The target is antibiotic biosynthesis monooxygenase from Diaphorobacter aerolatus.

Target sequence: MPAASPQFVVSQDAKRAHSATTVLVQFQVRTESREAFAKLMQSVKLNLPQVPGCLEASVFISEGQPLRYVLVEQWESAARHAAHVRALQDSGEWRAIEQHLDGAPTVEYLLEQ

Starting binder sequence: MLKELSKEELKVLKKLFKENTKKYKKKKKEDPEEAEADFSEFLWQLARERGVKLDNRATVKESYKEVKELL

All structures and outcomes below come from a structural model and are plausible predictions, untested by experiment.

## Step 1: S40Q

The S40Q variant is a far poorer predicted binder than the starting design. Ser40, in the binder's second helix, hydrogen bonds to target Arg80, while the glutamine variant has no reliable placement on the target. Glutamine can also form hydrogen bonds, so its extra length is the likelier problem.

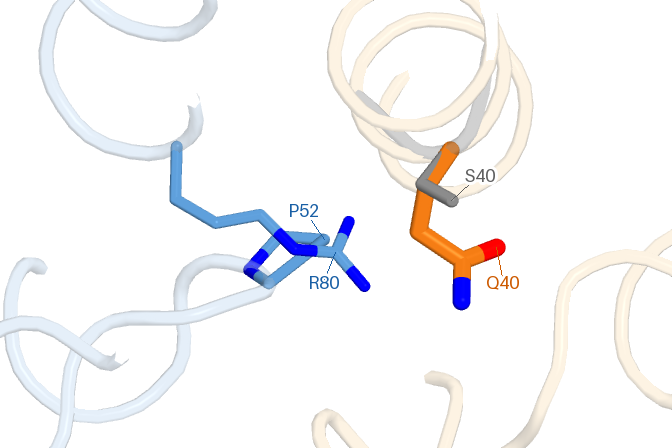
S40Q on the earlier pose near target Pro52 and Arg80, with the old side chain gray, the new one orange and target residues blue. Only one of the repeated predictions is pictured each time, with dashes for its possible hydrogen bonds; the discussion ignores those that don't recur across predictions.

## Step 2: E34W

E34W is superior by the score and becomes the working design. Glu34, in helix 2, rests against target Arg86, whereas tryptophan covers Ala82 and Ala83 as well. Its broad ring probably suits the nonpolar patch these alanines form. Elsewhere, binder Glu36 gains a salt bridge to Arg80 and binder Ala37 reaches Ala79, while binder Asp38 loses its salt bridge to Arg86.

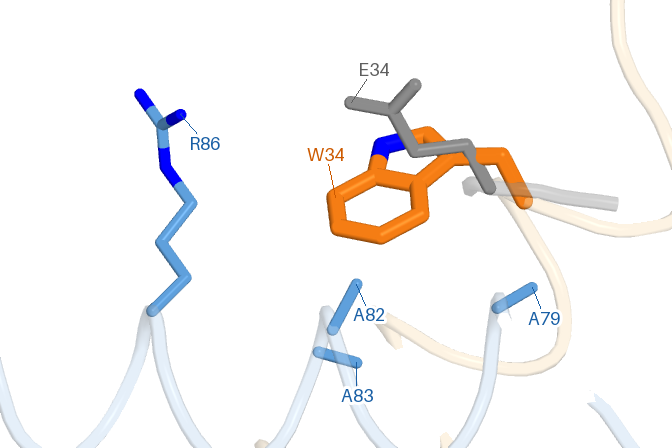
E34W with target Ala79, Ala82, Ala83 and Arg86.

## Step 3: A37P

A37P is predicted to destabilize the complex severely. Ala37 sits against target Ala79 and Arg80, and with proline the model finds no convincing binding mode. Proline lacks the backbone NH that a helix needs, so it may distort helix 2 where it meets the target.

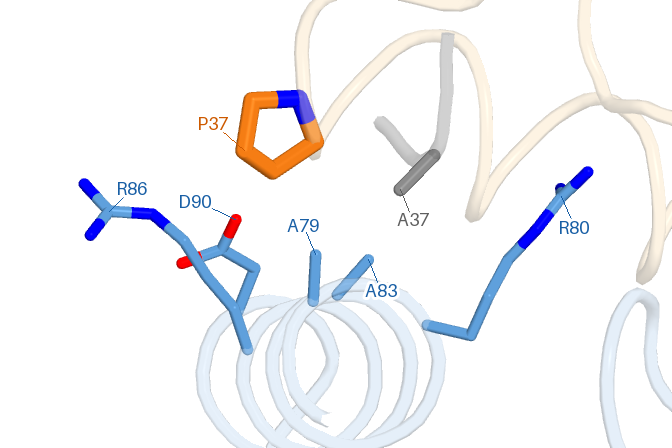
A37P on the earlier pose, near target Ala79, Arg80 and Ala83.

## Step 4: E33W

With E33W, the design is far inferior by the score. Glu33, in helix 2, lies against target Ala79, but the tryptophan variant cannot be placed with confidence. The ring that helps at the neighboring position may be too bulky or rigid here.

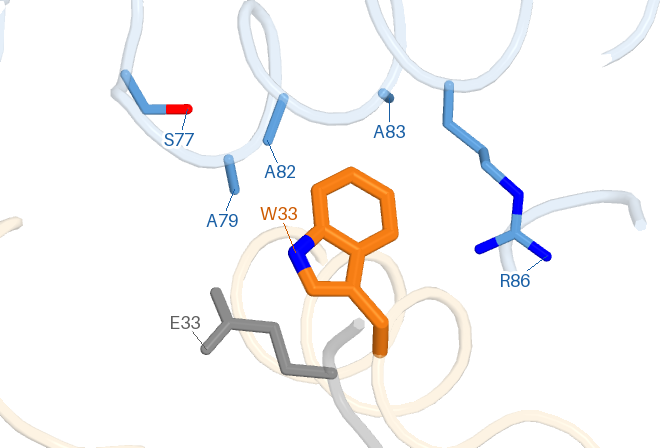
E33W with target Ser77, Ala79 and Ala82.

## Step 5: N56Q

N56Q makes a much poorer predicted binder. Asn56, in a binder loop, hydrogen bonds to the backbone of target Pro49, Val51 and Cys54 and nestles against Gln50 and Val51. Glutamine leaves the binding mode uncertain. It carries the same amide one carbon farther out, which suggests that these bonds depend on exact reach.

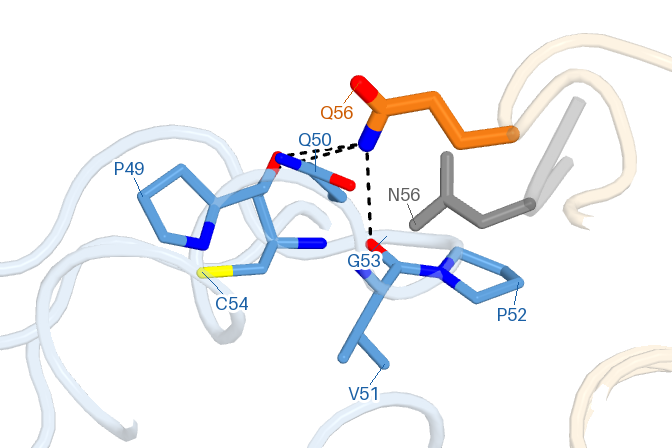
N56Q beside target residues Pro49 through Cys54.

## Step 6: E33N and S40I

Together, E33N and S40I are predicted to destabilize the complex greatly. They replace the glutamate on target Ala79 and the serine bonded to Arg80, and no dependable arrangement emerges. Isoleucine's side chain cannot form that hydrogen bond, but either substitution could be responsible.

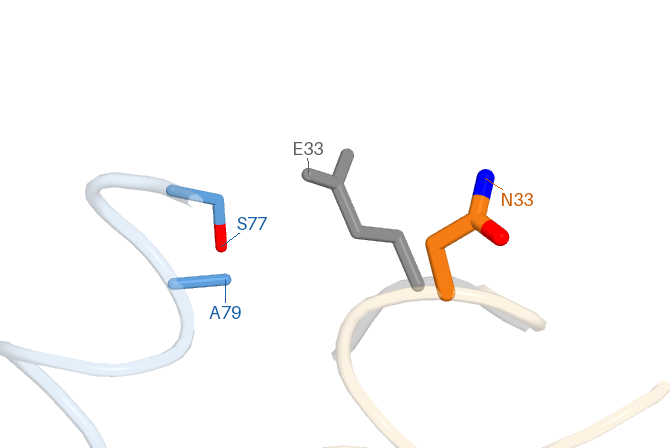
E33N on the earlier pose, near target Ser77 and Ala79.

## Step 7: D38Y and S40W

The variant with D38Y and S40W is far inferior by the score. Asp38, in helix 2, only grazes target Ala83 at this stage, while Ser40 bonds to Arg80. With both made aromatic, the model cannot settle on a complex. Crowding at position 40 would fit step 1, though the tyrosine may contribute.

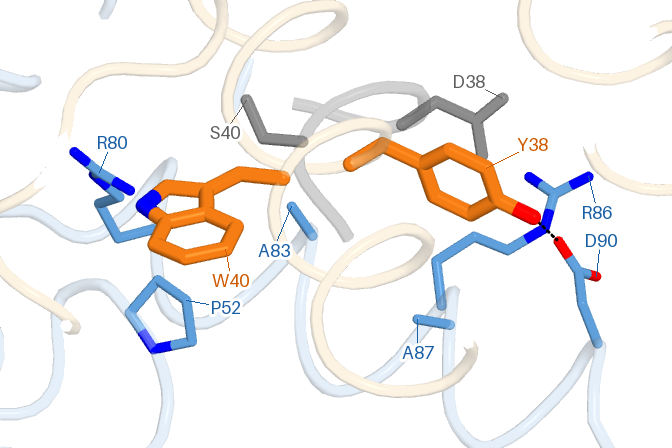
D38Y and S40W with target Pro52, Arg80, Ala83 and Arg86.

## Step 8: E33D

E33D gives a poorer predicted binder. The contact of Glu33 with target Ala79 gives way to a hydrogen bond from aspartate to His18, outside the original site. The charge is unchanged, so glutamate's length or its greater preference for helices may be what matters.

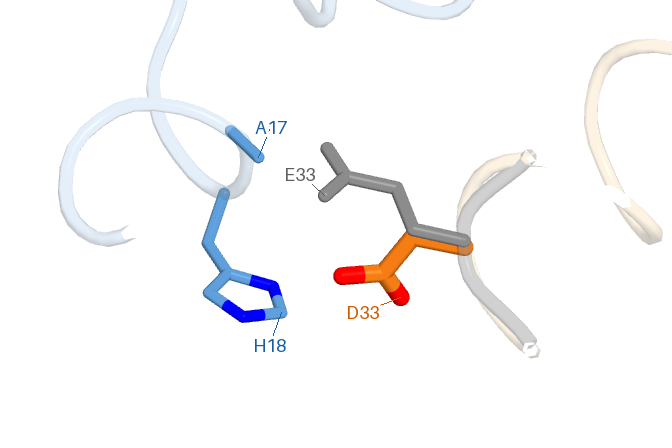
E33D near target Ala17 and His18, with the old binder laid onto the new pose.

## Step 9: Q45R

Q45R is predicted to stabilize the complex and joins E34W in the working design. Gln45, in helix 2, has no lasting contact with the target. Arginine lies along target Ala87 and forms a salt bridge with Glu93, so its length and positive charge both appear useful. Binder Asp38 also regains its salt bridge to Arg86.

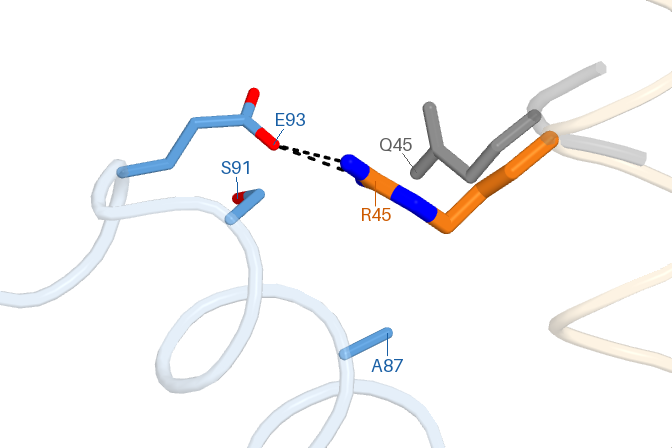
Q45R with target Ala87, Ser91 and Glu93.

## Step 10: E36D and E41V

E36D with E41V yields a better predicted binder, and both helix 2 substitutions are carried forward. Asp36 gives up the salt bridge that Glu36 makes with target Arg80. Glu41 contacts Ala83, His84 and Ala87 and hydrogen bonds to His84, whereas valine touches only Ala83. Binder Trp34 also leaves Ala83.

These losses do not explain the gain. Removing a charge from a fairly nonpolar patch might help, but neither substitution is tested alone.

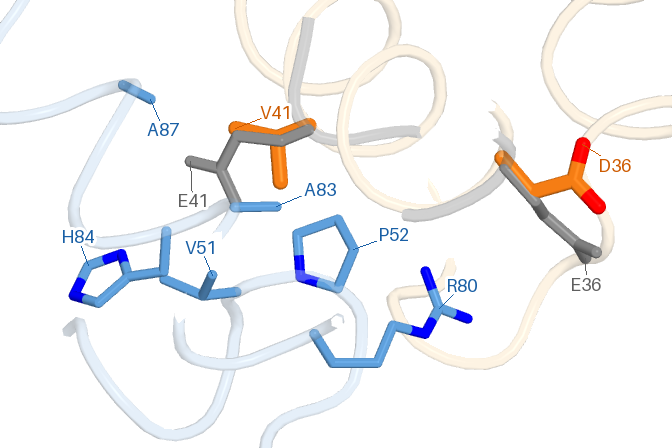
E41V and E36D with target Arg80, Ala83, His84 and Ala87.

## Step 11: W44K

A large predicted destabilization of the complex follows from W44K. Trp44, in helix 2, lies across target Gln50, Val51 and Pro52 and hydrogen bonds to the Gln50 backbone. The lysine variant has no trustworthy placement. A flexible, charged chain probably cannot replace a flat ring that both covers this surface and donates a hydrogen bond.

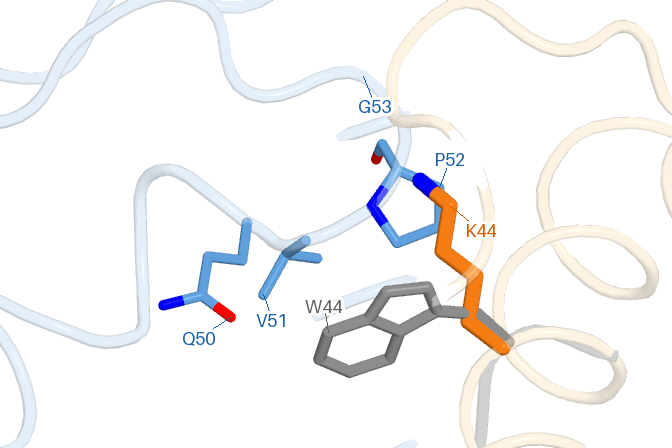
W44K on the earlier pose, beside target Gln50, Val51 and Pro52.

## Step 12: K53D and N56Y

Combining K53D and N56Y produces a far poorer predicted binder. In the binder's loop, Lys53 leans on target Gln50 and Asn56 bonds to the nearby target backbone. After the substitutions, the binding mode is unresolved. Step 5 suggests that losing asparagine could be enough, so the effect of reversing the charge at 53 remains unknown.

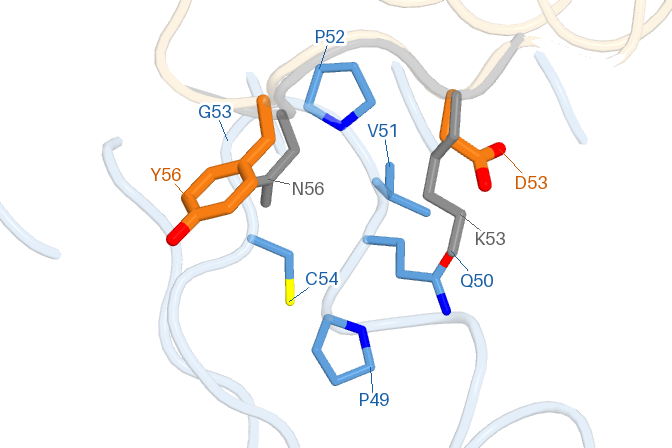
N56Y and K53D on the earlier pose, beside target Pro49 through Cys54.

## Step 13: R45Q

R45Q, which restores the starting residue, is inferior by the score. Glutamine only brushes target Ala87 and loses arginine's salt bridge to Glu93. This mirrors step 9 and supports a long, positive side chain here.

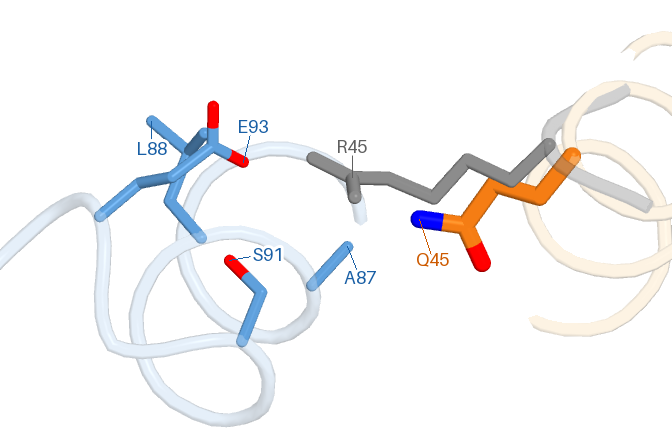
R45Q with target Ala87, Leu88, Ser91 and Glu93.

## Step 14: R57K

R57K leaves predicted binding about the same, and the working design keeps arginine. In the binder's loop, Arg57 skims target Leu55 and Glu76, and lysine skims only Leu55, so the position seems peripheral. Binder Asn56 gains contact with Pro52 and loses its hydrogen bonds to the Gly53 and Cys54 backbone, at no evident net cost.

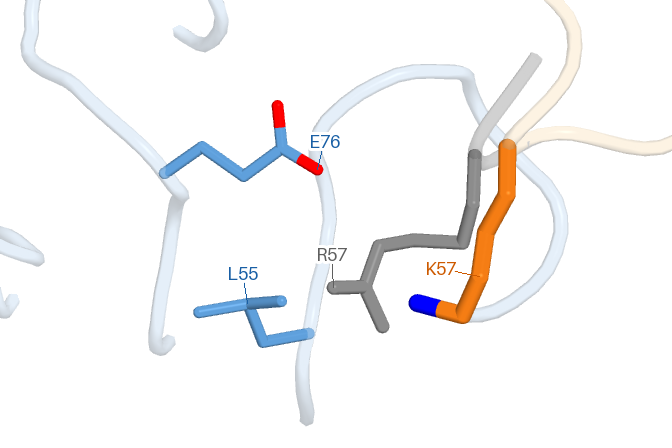
R57K with target Leu55 and Glu76.

## Step 15: D38M

By the score, D38M is far inferior. Asp38 forms a salt bridge with target Arg86, while methionine simply rests on Ala83 and Arg86. Binder Trp34 gains Ala83 but loses Arg86. The missing charge and the altered tryptophan packing may both matter, since step 2 improves despite losing the same salt bridge.

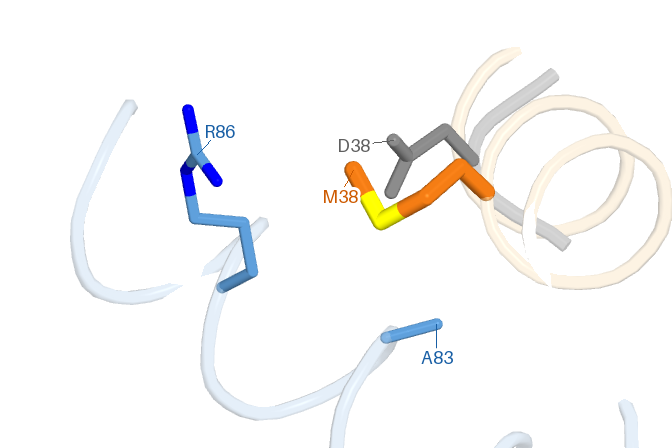
D38M with target Ala83 and Arg86.

## Step 16: A37S and R48Y

The pair A37S and R48Y is predicted to destabilize the complex. Serine keeps alanine's contacts with target Ala79 and Arg80, and binder Trp34 gains Ala83. Arg48, in helix 2, has only a glancing contact with target Gln50, and tyrosine has no persistent one. These small changes do not explain the decline or show which substitution causes it.

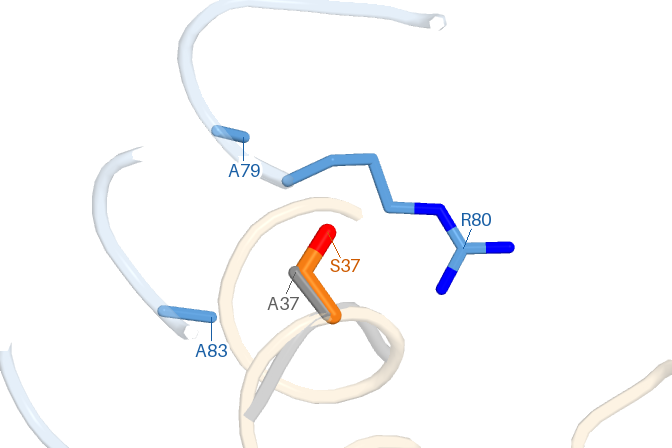
A37S with target Ala79, Arg80 and Ala83.

## Step 17: V41L

V41L results in a much poorer predicted binder. Valine touches only target Ala83, while leucine also reaches Pro52, His84 and Ala87. Binder Asn56 gains Pro52 and loses its bond to Cys54, but that shift is tolerated in step 14. Leucine may fit the space awkwardly, although the contacts leave the size of the drop unexplained.

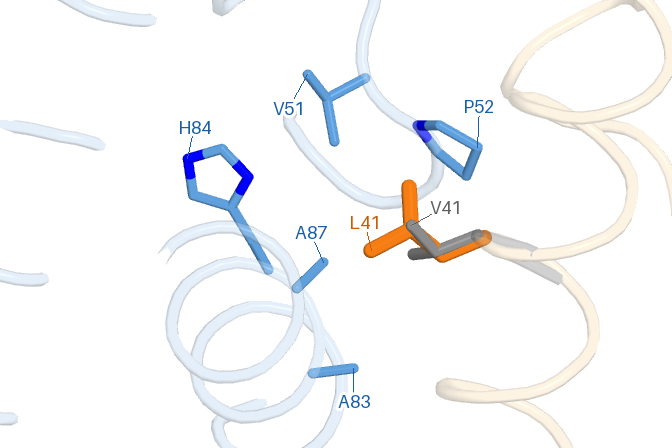
V41L near target Pro52, Ala83, His84 and Ala87, with the old binder laid onto the new pose.

## The resulting design

The best design is the one from step 10, carrying E34W, E36D, E41V and Q45R. It is a far better predicted binder than the start, and its interface is modelled with confidence.

Final binder sequence: MLKELSKEELKVLKKLFKENTKKYKKKKKEDPEWADADFSVFLWRLARERGVKLDNRATVKESYKEVKELL

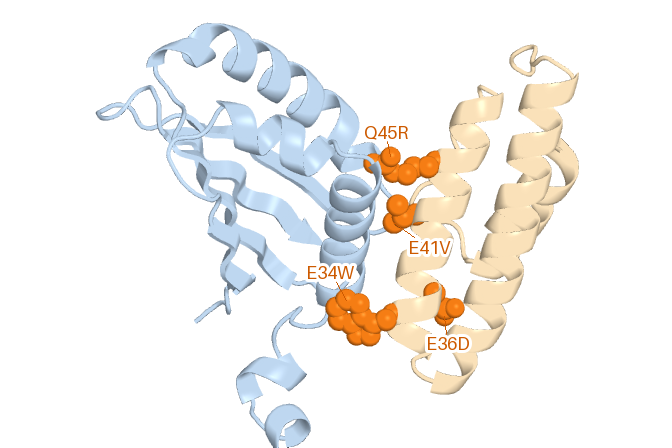
The final complex, with the target pale blue, the binder pale orange and side chains that differ from the start as orange spheres.

## What this target wants

Along the target helix from Ala79 to Ala87, the predictions favor a broad aromatic ring at binder position 34, glutamate at 33, a small alanine at 37 and a compact valine at 41, the last introduced together with Asp36. Polar partners match the surrounding target charges: Ser40 for Arg80, Asp38 for Arg86 and Arg45 for Glu93.

At the target stretch from Pro49 to Cys54, they favor the ring of binder Trp44 and the short amide of binder Asn56, both bonding to the target backbone. Binder Lys53 also contacts this stretch, and position 57 accepts either arginine or lysine.

The predictions disfavor proline at 37, larger residues at 40 or 56, tryptophan or aspartate at 33, methionine at 38, leucine at 41, lysine at 44 and glutamine at 45. Touching more of the target does not by itself improve predicted binding, and a close match of size and polarity appears to matter more.